The starting design is a nanobody (VHH) modelled against DivK, the polar-differentiation response regulator of Brucella suis, where it lies across a patch of helices and adjoining loops.

Target sequence: MTKSVMIVEDNELNMKLFRDLIEASGYETIRTRSGLEALDLAREHHPDLILMDIQLPEVSGLEVTKWLKDDEELRHIPVIAVTAFAMKGDEERIRQGGCEAYISKPISVPRFIETIKSYLGDA

Starting nanobody: QLQLVESGGGLVQAGGSLRLSCTASGSFYYEGWFRQGPGKEREFVAVIRLKSGRTYYVDSVKGRFTISRDNAKNTLYLQMNSLKSEDTAVYYCAAWKKITFETKYWGKGTRVTVSS

Co-folded model of the target and the binder:
């Protein structure tokens, strides 16, 4: 079965970029601009990986990640954070929130693809 | 017209309790509470998924605050126990009518002051 990535991103340009890169790599995508909707979609679709923009409106992607990891049905899904800045303290906060890894913006296309493949394998 | 009306704010001593109410008529996907402290940006406090009843909280209020809803009265509640001075804020009721969150509604806010 084709593996799927849920992309949680409020910015339309970032969403298109992430979607295009992930689908070009042979994976399917589930897309939402909302952290609260992401909870519903993860329960419905059980994605193999979640790409979570930390800077979401209303509810931080870190809070959503914590809720995903508190849920017995969803905690197994790896979450990769996407963040605009990776200061020294940011990596520890991201890990403490339950994220498996992070990708800093602006993204590096080779590093982005490499990171996704390290969790899902080649399509 | 769709309106969210908060009540129940006031002055309370640290360690005390308050219950906030919000009358929210309509078919909403999520209802919740945000707060804005002095000199701070508005921050998330709690939400409830109306269909399932699932609740989610920011870490700083877990175990102290409880969000709930009385569907018969179309009223959202926030029970706030063990209040701390850092909980001082204007509390806002919020609701989302569509899952895309393009349609979001806010109340006018109710002030909570926690004195030490």
């Amino acid at each position: 079965m084709t593996k799927s990535v849920m992309i949680v991103e409020d910015n339309e340009l970032n969403m298109k970029l992430f979607r295009d890169l992930i689908e070009a790599s042979g994976y399917e995508t589930i897309r939402t601009r909302s952290g609260l909707e992401a909870l519903d979609l993860a329960r419905e679709h059980h994605p193999d990986l979640i790409l979570m923009d930390i800077q979401l409106p209303e509810v931080s992607g870190l809070e959503v990640t914590k809720w995903l990891k508190d849920d017995e049905e969803l905690r197994h899904i790896p979450v990769i954070a996407v963040t605009a800045f990776a200061m020294k303290g940011d990596e520890e906060r991201i890990r403490q929130g339950g994220c498996e890894a992070y990708i800093s913006k602006p993204i590096s296309v080779p590093r982005f693809i490499e990171t996704i493949k390290s969790y899902l394998g080649d399509a | 017209q769709l309106q969210l009306v908060e009540s129940g704010g006031g002055l309370v001593q640290a360690g005390g309790s308050l219950r906030l109410s919000c009358t929210a008529s309509g078919s909403f996907y999520y209802e919740g509470w945000f707060r804005q402290g002095p000199g701070k940006e508005r921050e998330f406090v709690a939400v409830i998924r109306l269909k399932s009843g699932r609740t989610y909280y920011v870490d700083s209020v877990k175990g102290r605050f409880t969000i709930s809803r009385d569907n018969a009265k179309n009223t959202l509640y926030l029970q706030m126990n063990s209040l701390k001075s850092e909980d001082t804020a204007v509390y806002y009721c919020a609701a989302w009518k569509k899952i895309t969150f393009e349609t979001k509604y806010w109340g006018k806010g109710t002030r909570v002051t926690v004195s030490s």

Residues are numbered sequentially along each chain, without an antibody scheme. All structures, and all judgments of whether a swap helps, harms or preserves binding, are computed rather than measured.

Binder residues Tyr30, Val47 and Phe101 gather around target Leu36, while binder Phe44 and Tyr56 between them cover target Leu39, Val59 and Trp67. Salt bridges surround this nonpolar patch: binder Arg49, Asp59, Lys62, Glu102 and Lys104 pair with target Asp40, Lys66, Asp70, Arg33 and Glu58, respectively. Each step places swaps in the template, meaning the best design so far, and ranks the variant against it.

In step 1, it seems that T100G and K104V, when placed in the template, are highly favorable to predicted binding. Binder Val104 still rests against target Glu58 but gives up the lysine's salt bridge, and position 100 has no steady contact before or after. Nearby, binder Lys98 gains a salt bridge to target Glu37 and binder Glu102 a hydrogen bond to target Ser34, although binder Tyr29 loses its hold on target Asp40. The loop may be settling differently, but neither swap can be credited alone. Both enter the template.

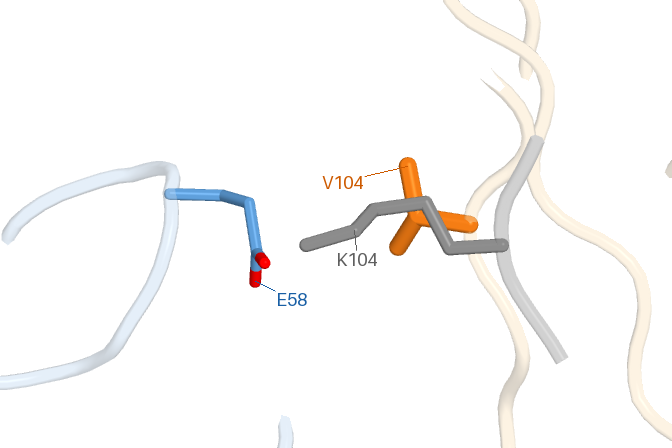
K104V beside target Glu58, with the old side chain in gray, the new one in orange and the target in blue. Throughout, dashed lines are the polar contacts of just the one model drawn; the text counts only contacts that most of the models share.

The R49K and F101G variant of step 2 may well bind the target far less tightly than the template. Binder Arg49 had formed a salt bridge with target Asp40, whereas Phe101 had no steady contact in this template. The variant cannot be placed reliably on the target, so no new contacts explain the loss, and the pair is dropped.

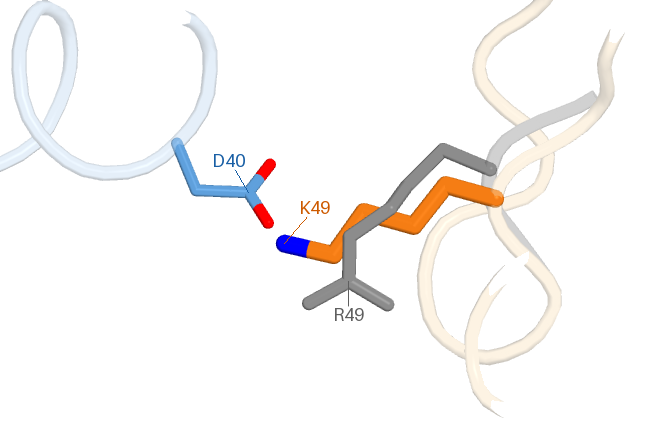
R49K beside target Asp40.

Relative to the template, R49K with K98E in step 3 is predicted to weaken the association. Binder Lys49 keeps the salt bridge to target Asp40, but Glu98 loses the one that Lys98 made with target Glu37. Binder Tyr30 also loses its hydrogen bond to the backbone of target Leu36. Reversing a charge that is paired with an acid is a plausible cost, and the template stays as it is.

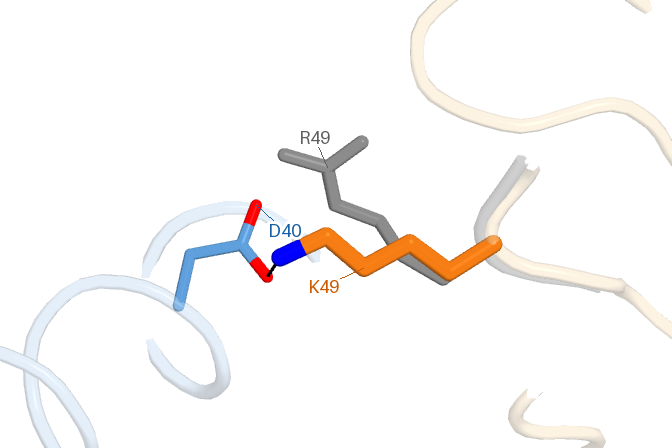
The R49K swap with target Asp40.

For Y29R with R49H in step 4, predicted binding goes down. Binder Arg29 forms salt bridges with target Glu37 and Asp40, which the tyrosine only grazed, while His49 offers Asp40 a hydrogen bond in place of a salt bridge. Binder Lys98 loses target Glu37, so the new ion pairs may merely replace existing ones. Neither swap is kept.

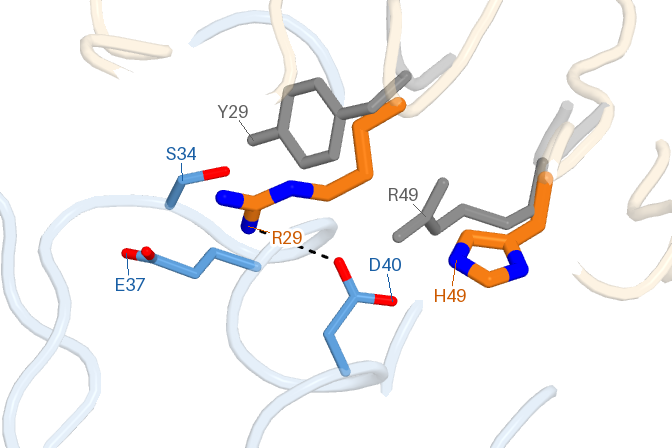
Y29R and R49H with target Ser34, Glu37 and Asp40.

The modelled interface after E31M and L50I, in step 5, is plausibly a little less stable. Neither binder position holds a steady contact with the target before or after, and the only other changes are added packing by binder Tyr29 and Phe101. The contacts do not explain this slight decline, and the template stands.

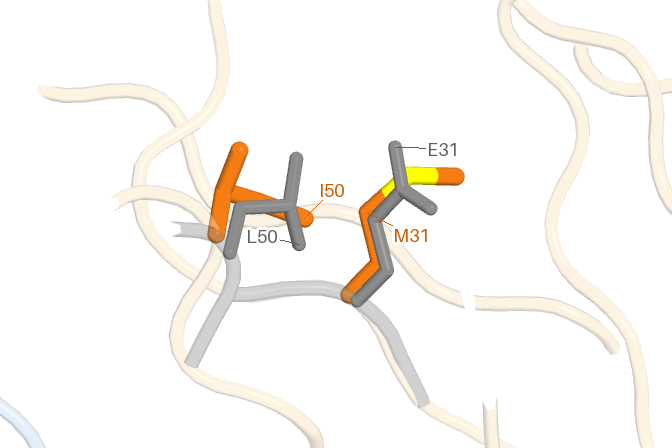
E31M and L50I, with no target residue near enough to be drawn.

When it comes to Y56I and W96V in step 6, predicted binding gets much worse. In the template, binder Tyr56 lies against target Leu39 and Trp67, and binder Trp96 against target Leu36 and Glu58. Smaller branched side chains may fail to fill the space of those rings, but the variant has no dependable pose in which to check this. It is set aside.

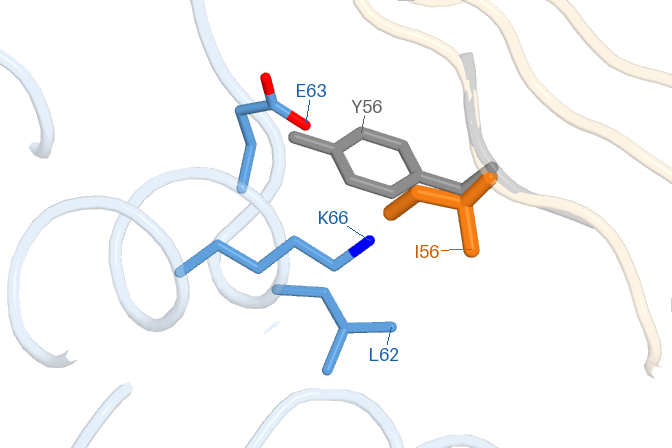
Y56I, with the old binder laid onto the new pose, near target Leu62, Glu63 and Lys66.

In step 7, Y29Q and Y30N appear strongly unfavorable to computed binding. Binder Tyr29 had only brushed the target, but Tyr30 had packed against target Leu36 and hydrogen bonded to both its backbone and target Asp40. A short amide probably cannot supply that reach and surface. No reliable placement emerges, and both tyrosines are retained.

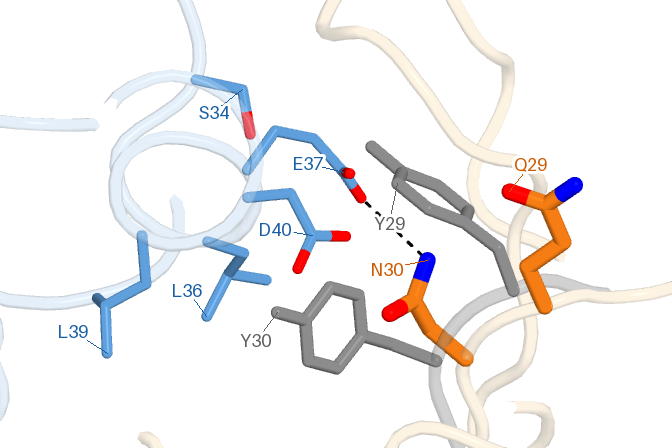
Y30N and Y29Q among target Ser34, Leu36, Glu37, Leu39 and Asp40.

The R49I and K98E variant of step 8 is expected to bind far less tightly than the template. It removes the binder's positive partners for both target Asp40 and Glu37, and its position on the target becomes uncertain. Step 3 carries the same K98E with lysine at position 49 and suffers less, which suggests that a positive charge there matters. The variant is discarded.

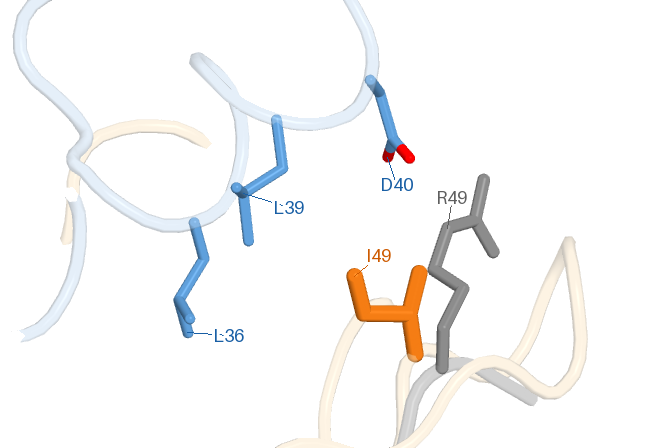
R49I with target Leu36, Leu39 and Asp40.

Compared with the template, Y29H and E102S in step 9 weaken the modelled association. Binder His29 gains packing and a hydrogen bond with target Asp40, but Ser102 loses the glutamate's hydrogen bond to target Ser34. The salt bridge from binder Lys98 to target Glu37 and the backbone hydrogen bond from binder Tyr57 to target Trp67 also disappear. The losses apparently outweigh the gains, and the swaps are not carried forward.

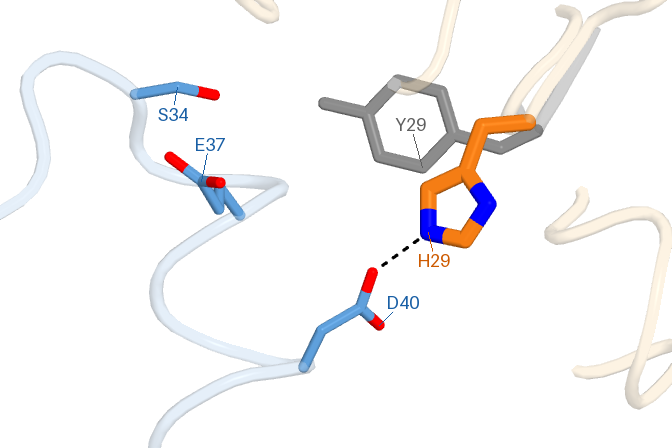
Y29H with target Ser34, Glu37 and Asp40.

With R54E and W96I in step 10, computed binding falls sharply. Binder Arg54 sits close to target Arg43, so a glutamate might be expected to relieve repulsion, but the variant also removes the binder tryptophan that covers target Leu36 and Glu58. No trustworthy pose results. As in step 6, a branched aliphatic residue at position 96 accompanies a large loss without being shown to cause it. The template is unchanged.

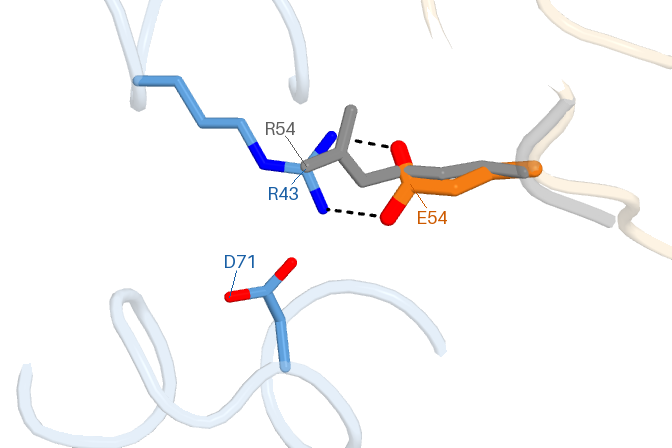
R54E with target Arg43 and Asp71.

After W96K and F101G in step 11, the modelled interface is plausibly more stable. Binder Lys96 trades the tryptophan's packing for a salt bridge with target Glu37, which Gly101 lightly touches. Binder Tyr29 regains target Asp40 and binder Phe44 reaches target Leu36, while binder Tyr30 loses its hydrogen bonds and Val47 its packing. Lysine may suit these acidic surroundings in a way that valine and isoleucine cannot, although its effect is not separated from that of F101G. This variant becomes the template.

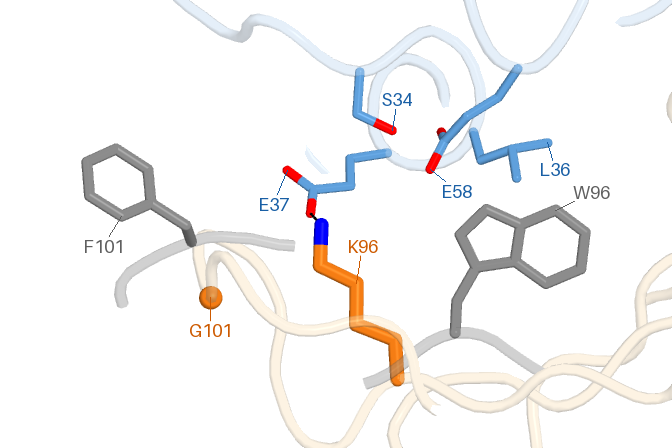
W96K and F101G with target Ser34, Leu36, Glu37 and Glu58.

As for K96R and I99Y in step 12, predicted binding gets far worse. Binder Arg96 pairs with target Glu58 instead of Glu37, and binder Tyr99 only skims Glu37, where the isoleucine had packed against both it and target Leu41. Both changes loosen contact with the same target helix, so preserving charge alone seems insufficient. Neither is adopted.

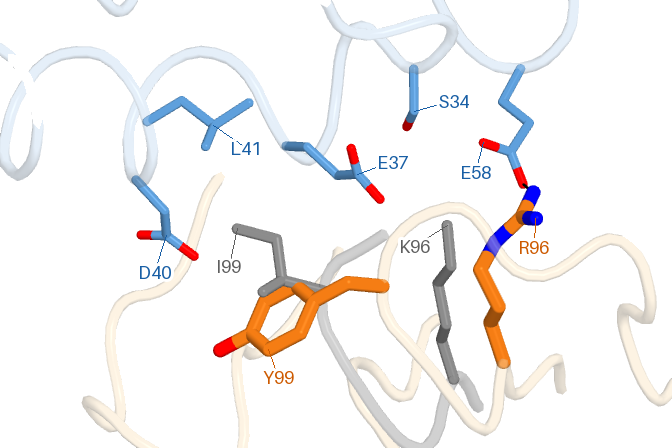
I99Y and K96R with target Ser34, Glu37, Asp40, Leu41 and Glu58.

In step 13, L50I and V104M seem inconsequential for predicted binding. Binder position 50 still has no steady target contact, and Met104, like the valine, makes only glancing contact with target Glu58. Exchanging nonpolar side chains at these peripheral sites appears to matter little, and the template is retained.

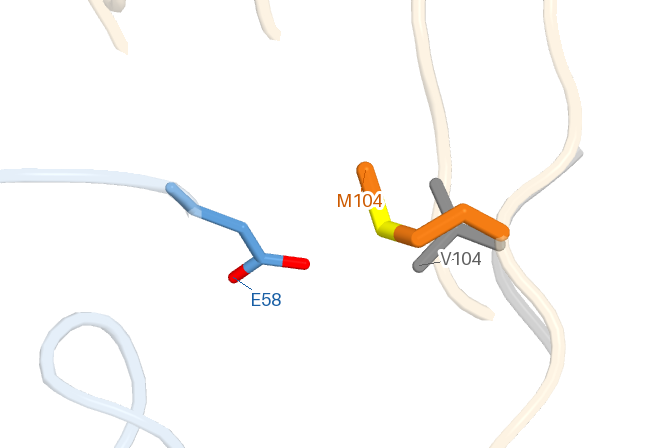
V104M beside target Glu58.

The R49I and I99Y variant of step 14 is predicted to bind less tightly than the template. Binder Ile49 can make neither the arginine's salt bridge to target Asp40 nor its hydrogen bond to the backbone of target Leu36. Here binder Tyr99 does preserve the packing on target Glu37 and Leu41. The lost polar contacts are therefore the likelier cause, in line with step 8, and the pair is left out.

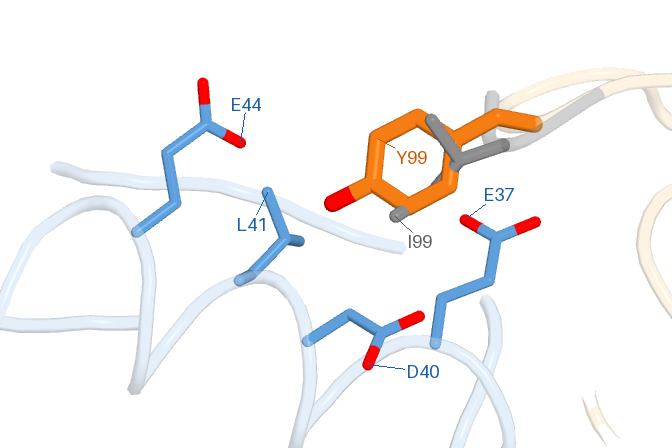
I99Y with target Glu37, Asp40, Leu41 and Glu44.

Relative to the template, G100K and G101K in step 15 greatly weaken the computed association. The backbone of binder Gly100 had hydrogen bonded to target Glu37; Lys100 scarcely reaches that residue, and Lys101 finds no steady partner. Binder Val58 and Asp59 also lose contacts with target Glu63. Glycine may allow a loop shape that added positive charge cannot make up for, and both glycines stay.

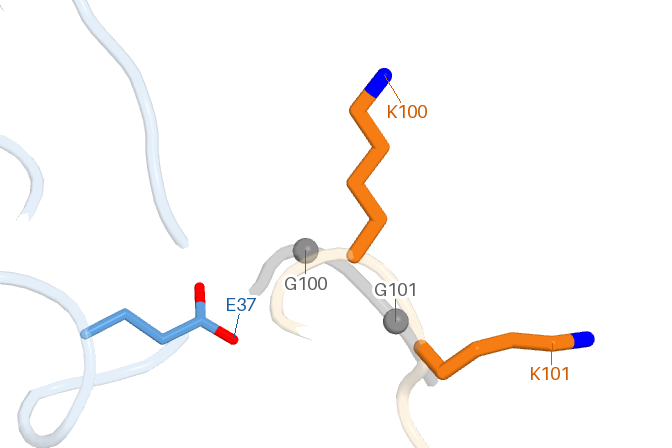
G100K and G101K beside target Glu37.

For Y30V with G101R in step 16, expected binding goes down steeply. Binder Val30 loses the tyrosine's packing on target Leu36, and binder Arg101 brings a like charge close to target Arg33. Binder Tyr29 and Phe44 also let go of target Asp40 and Leu36, respectively. Lost packing and repulsion could both contribute, and the variant goes no further.

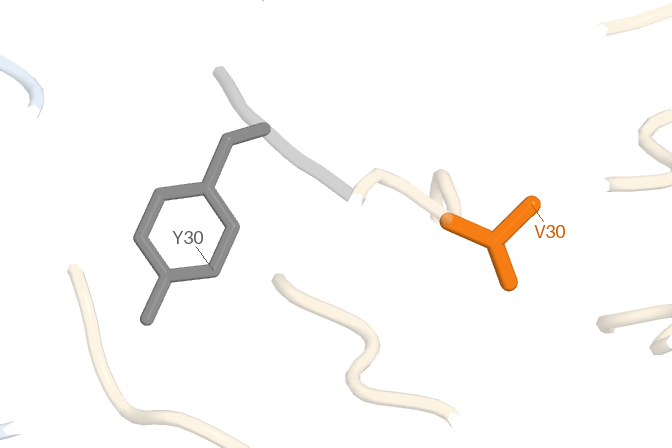
Y30V, with the old binder laid onto the new pose and no target residue near enough to be drawn.

The predicted interface after K98E and I99M, in step 17, is plausibly as stable as before. Binder Met99 keeps the isoleucine's packing on target Glu37 and Leu41 and extends it to Asp40. Binder position 98 hardly meets target Glu37 with either charge. Unlike in steps 3 and 8, binder Lys96 now supplies that salt bridge, which may be why the reversal is tolerated. With no clear gain, the template stands.

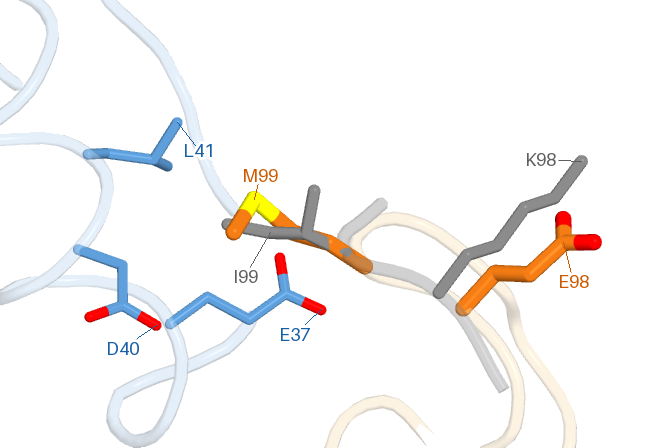
I99M and K98E with target Glu37, Asp40 and Leu41.

When it comes to R49K and L50I in step 18, predicted binding gets better. Binder Lys49 keeps both the salt bridge to target Asp40 and the hydrogen bond to the backbone of target Leu36, while Ile50 has no steady contact. Elsewhere, binder Glu102 gains a salt bridge with target Arg33. Each swap has appeared in other pairs without an improvement, so the benefit may depend on context, and their own contacts do not explain it. Both join the template.

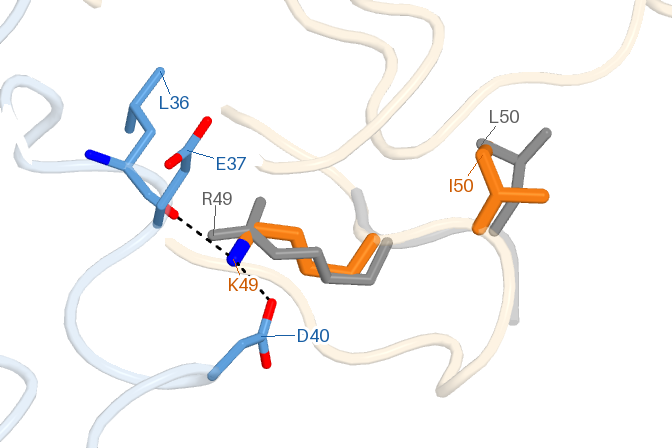
R49K and L50I with target Leu36, Glu37 and Asp40.

In step 19, it seems that Y30Q and R54Y are unfavorable to modelled binding. Binder Tyr54 lies against target Arg43 without the former charge repulsion, but binder Gln30 retains little of the tyrosine's contact with target Leu36. Binder Asp59 also loses its backbone hydrogen bond to target Glu63. Together with steps 7 and 16, this suggests that the ring at position 30 is valuable, though it is never replaced alone. Neither swap is kept.

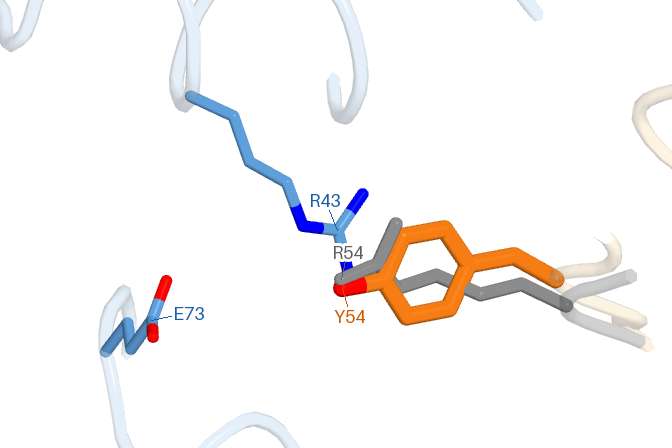
R54Y with target Arg43 and Glu73.

The best design overall is the template from step 18, which carries R49K, L50I, W96K, T100G, F101G and K104V. It ranks far above the start in predicted binding, and its interface is modelled with confidence.

Final nanobody: QLQLVESGGGLVQAGGSLRLSCTASGSFYYEGWFRQGPGKEREFVAVIKIKSGRTYYVDSVKGRFTISRDNAKNTLYLQMNSLKSEDTAVYYCAAKKKIGGETVYWGKGTRVTVSS

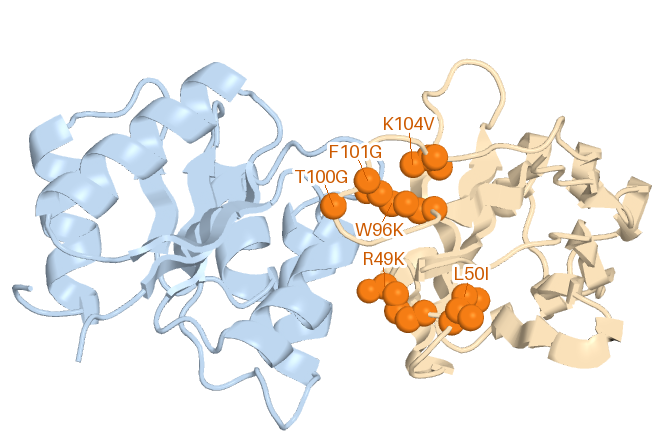
The whole final complex, with the target in pale blue, the binder in pale orange and the side chains that differ from the start as orange spheres.

The predictions favor a binder that covers the target's nonpolar patch with aromatic side chains: binder Tyr30 on target Leu36, binder Phe44 on target Leu36, Val59 and Trp67, and binder Tyr56 on target Leu39 and Trp67. Beside that patch, target Glu37 and Asp40 are best served by a positive partner each, here binder Lys96 and Lys49, with binder Tyr29 adding a hydrogen bond to Asp40. Isoleucine or methionine at binder position 99 covers target Leu41, and glycines at 100 and 101 appear to let the binder's backbone approach target Glu37. Around the edge, binder Asp59, Lys62 and Glu102 complement target Lys66, Asp70 and Arg33.

The predictions disfavor variants that lose the rings at binder positions 30 or 56, remove the positive charge at 49, put valine, isoleucine or arginine at 96, or replace the loop glycines with long basic residues. Because the swaps come in pairs, these preferences are inferences. They suggest that positive charge helps where it reaches a specific acid on the target without displacing contacts already in place.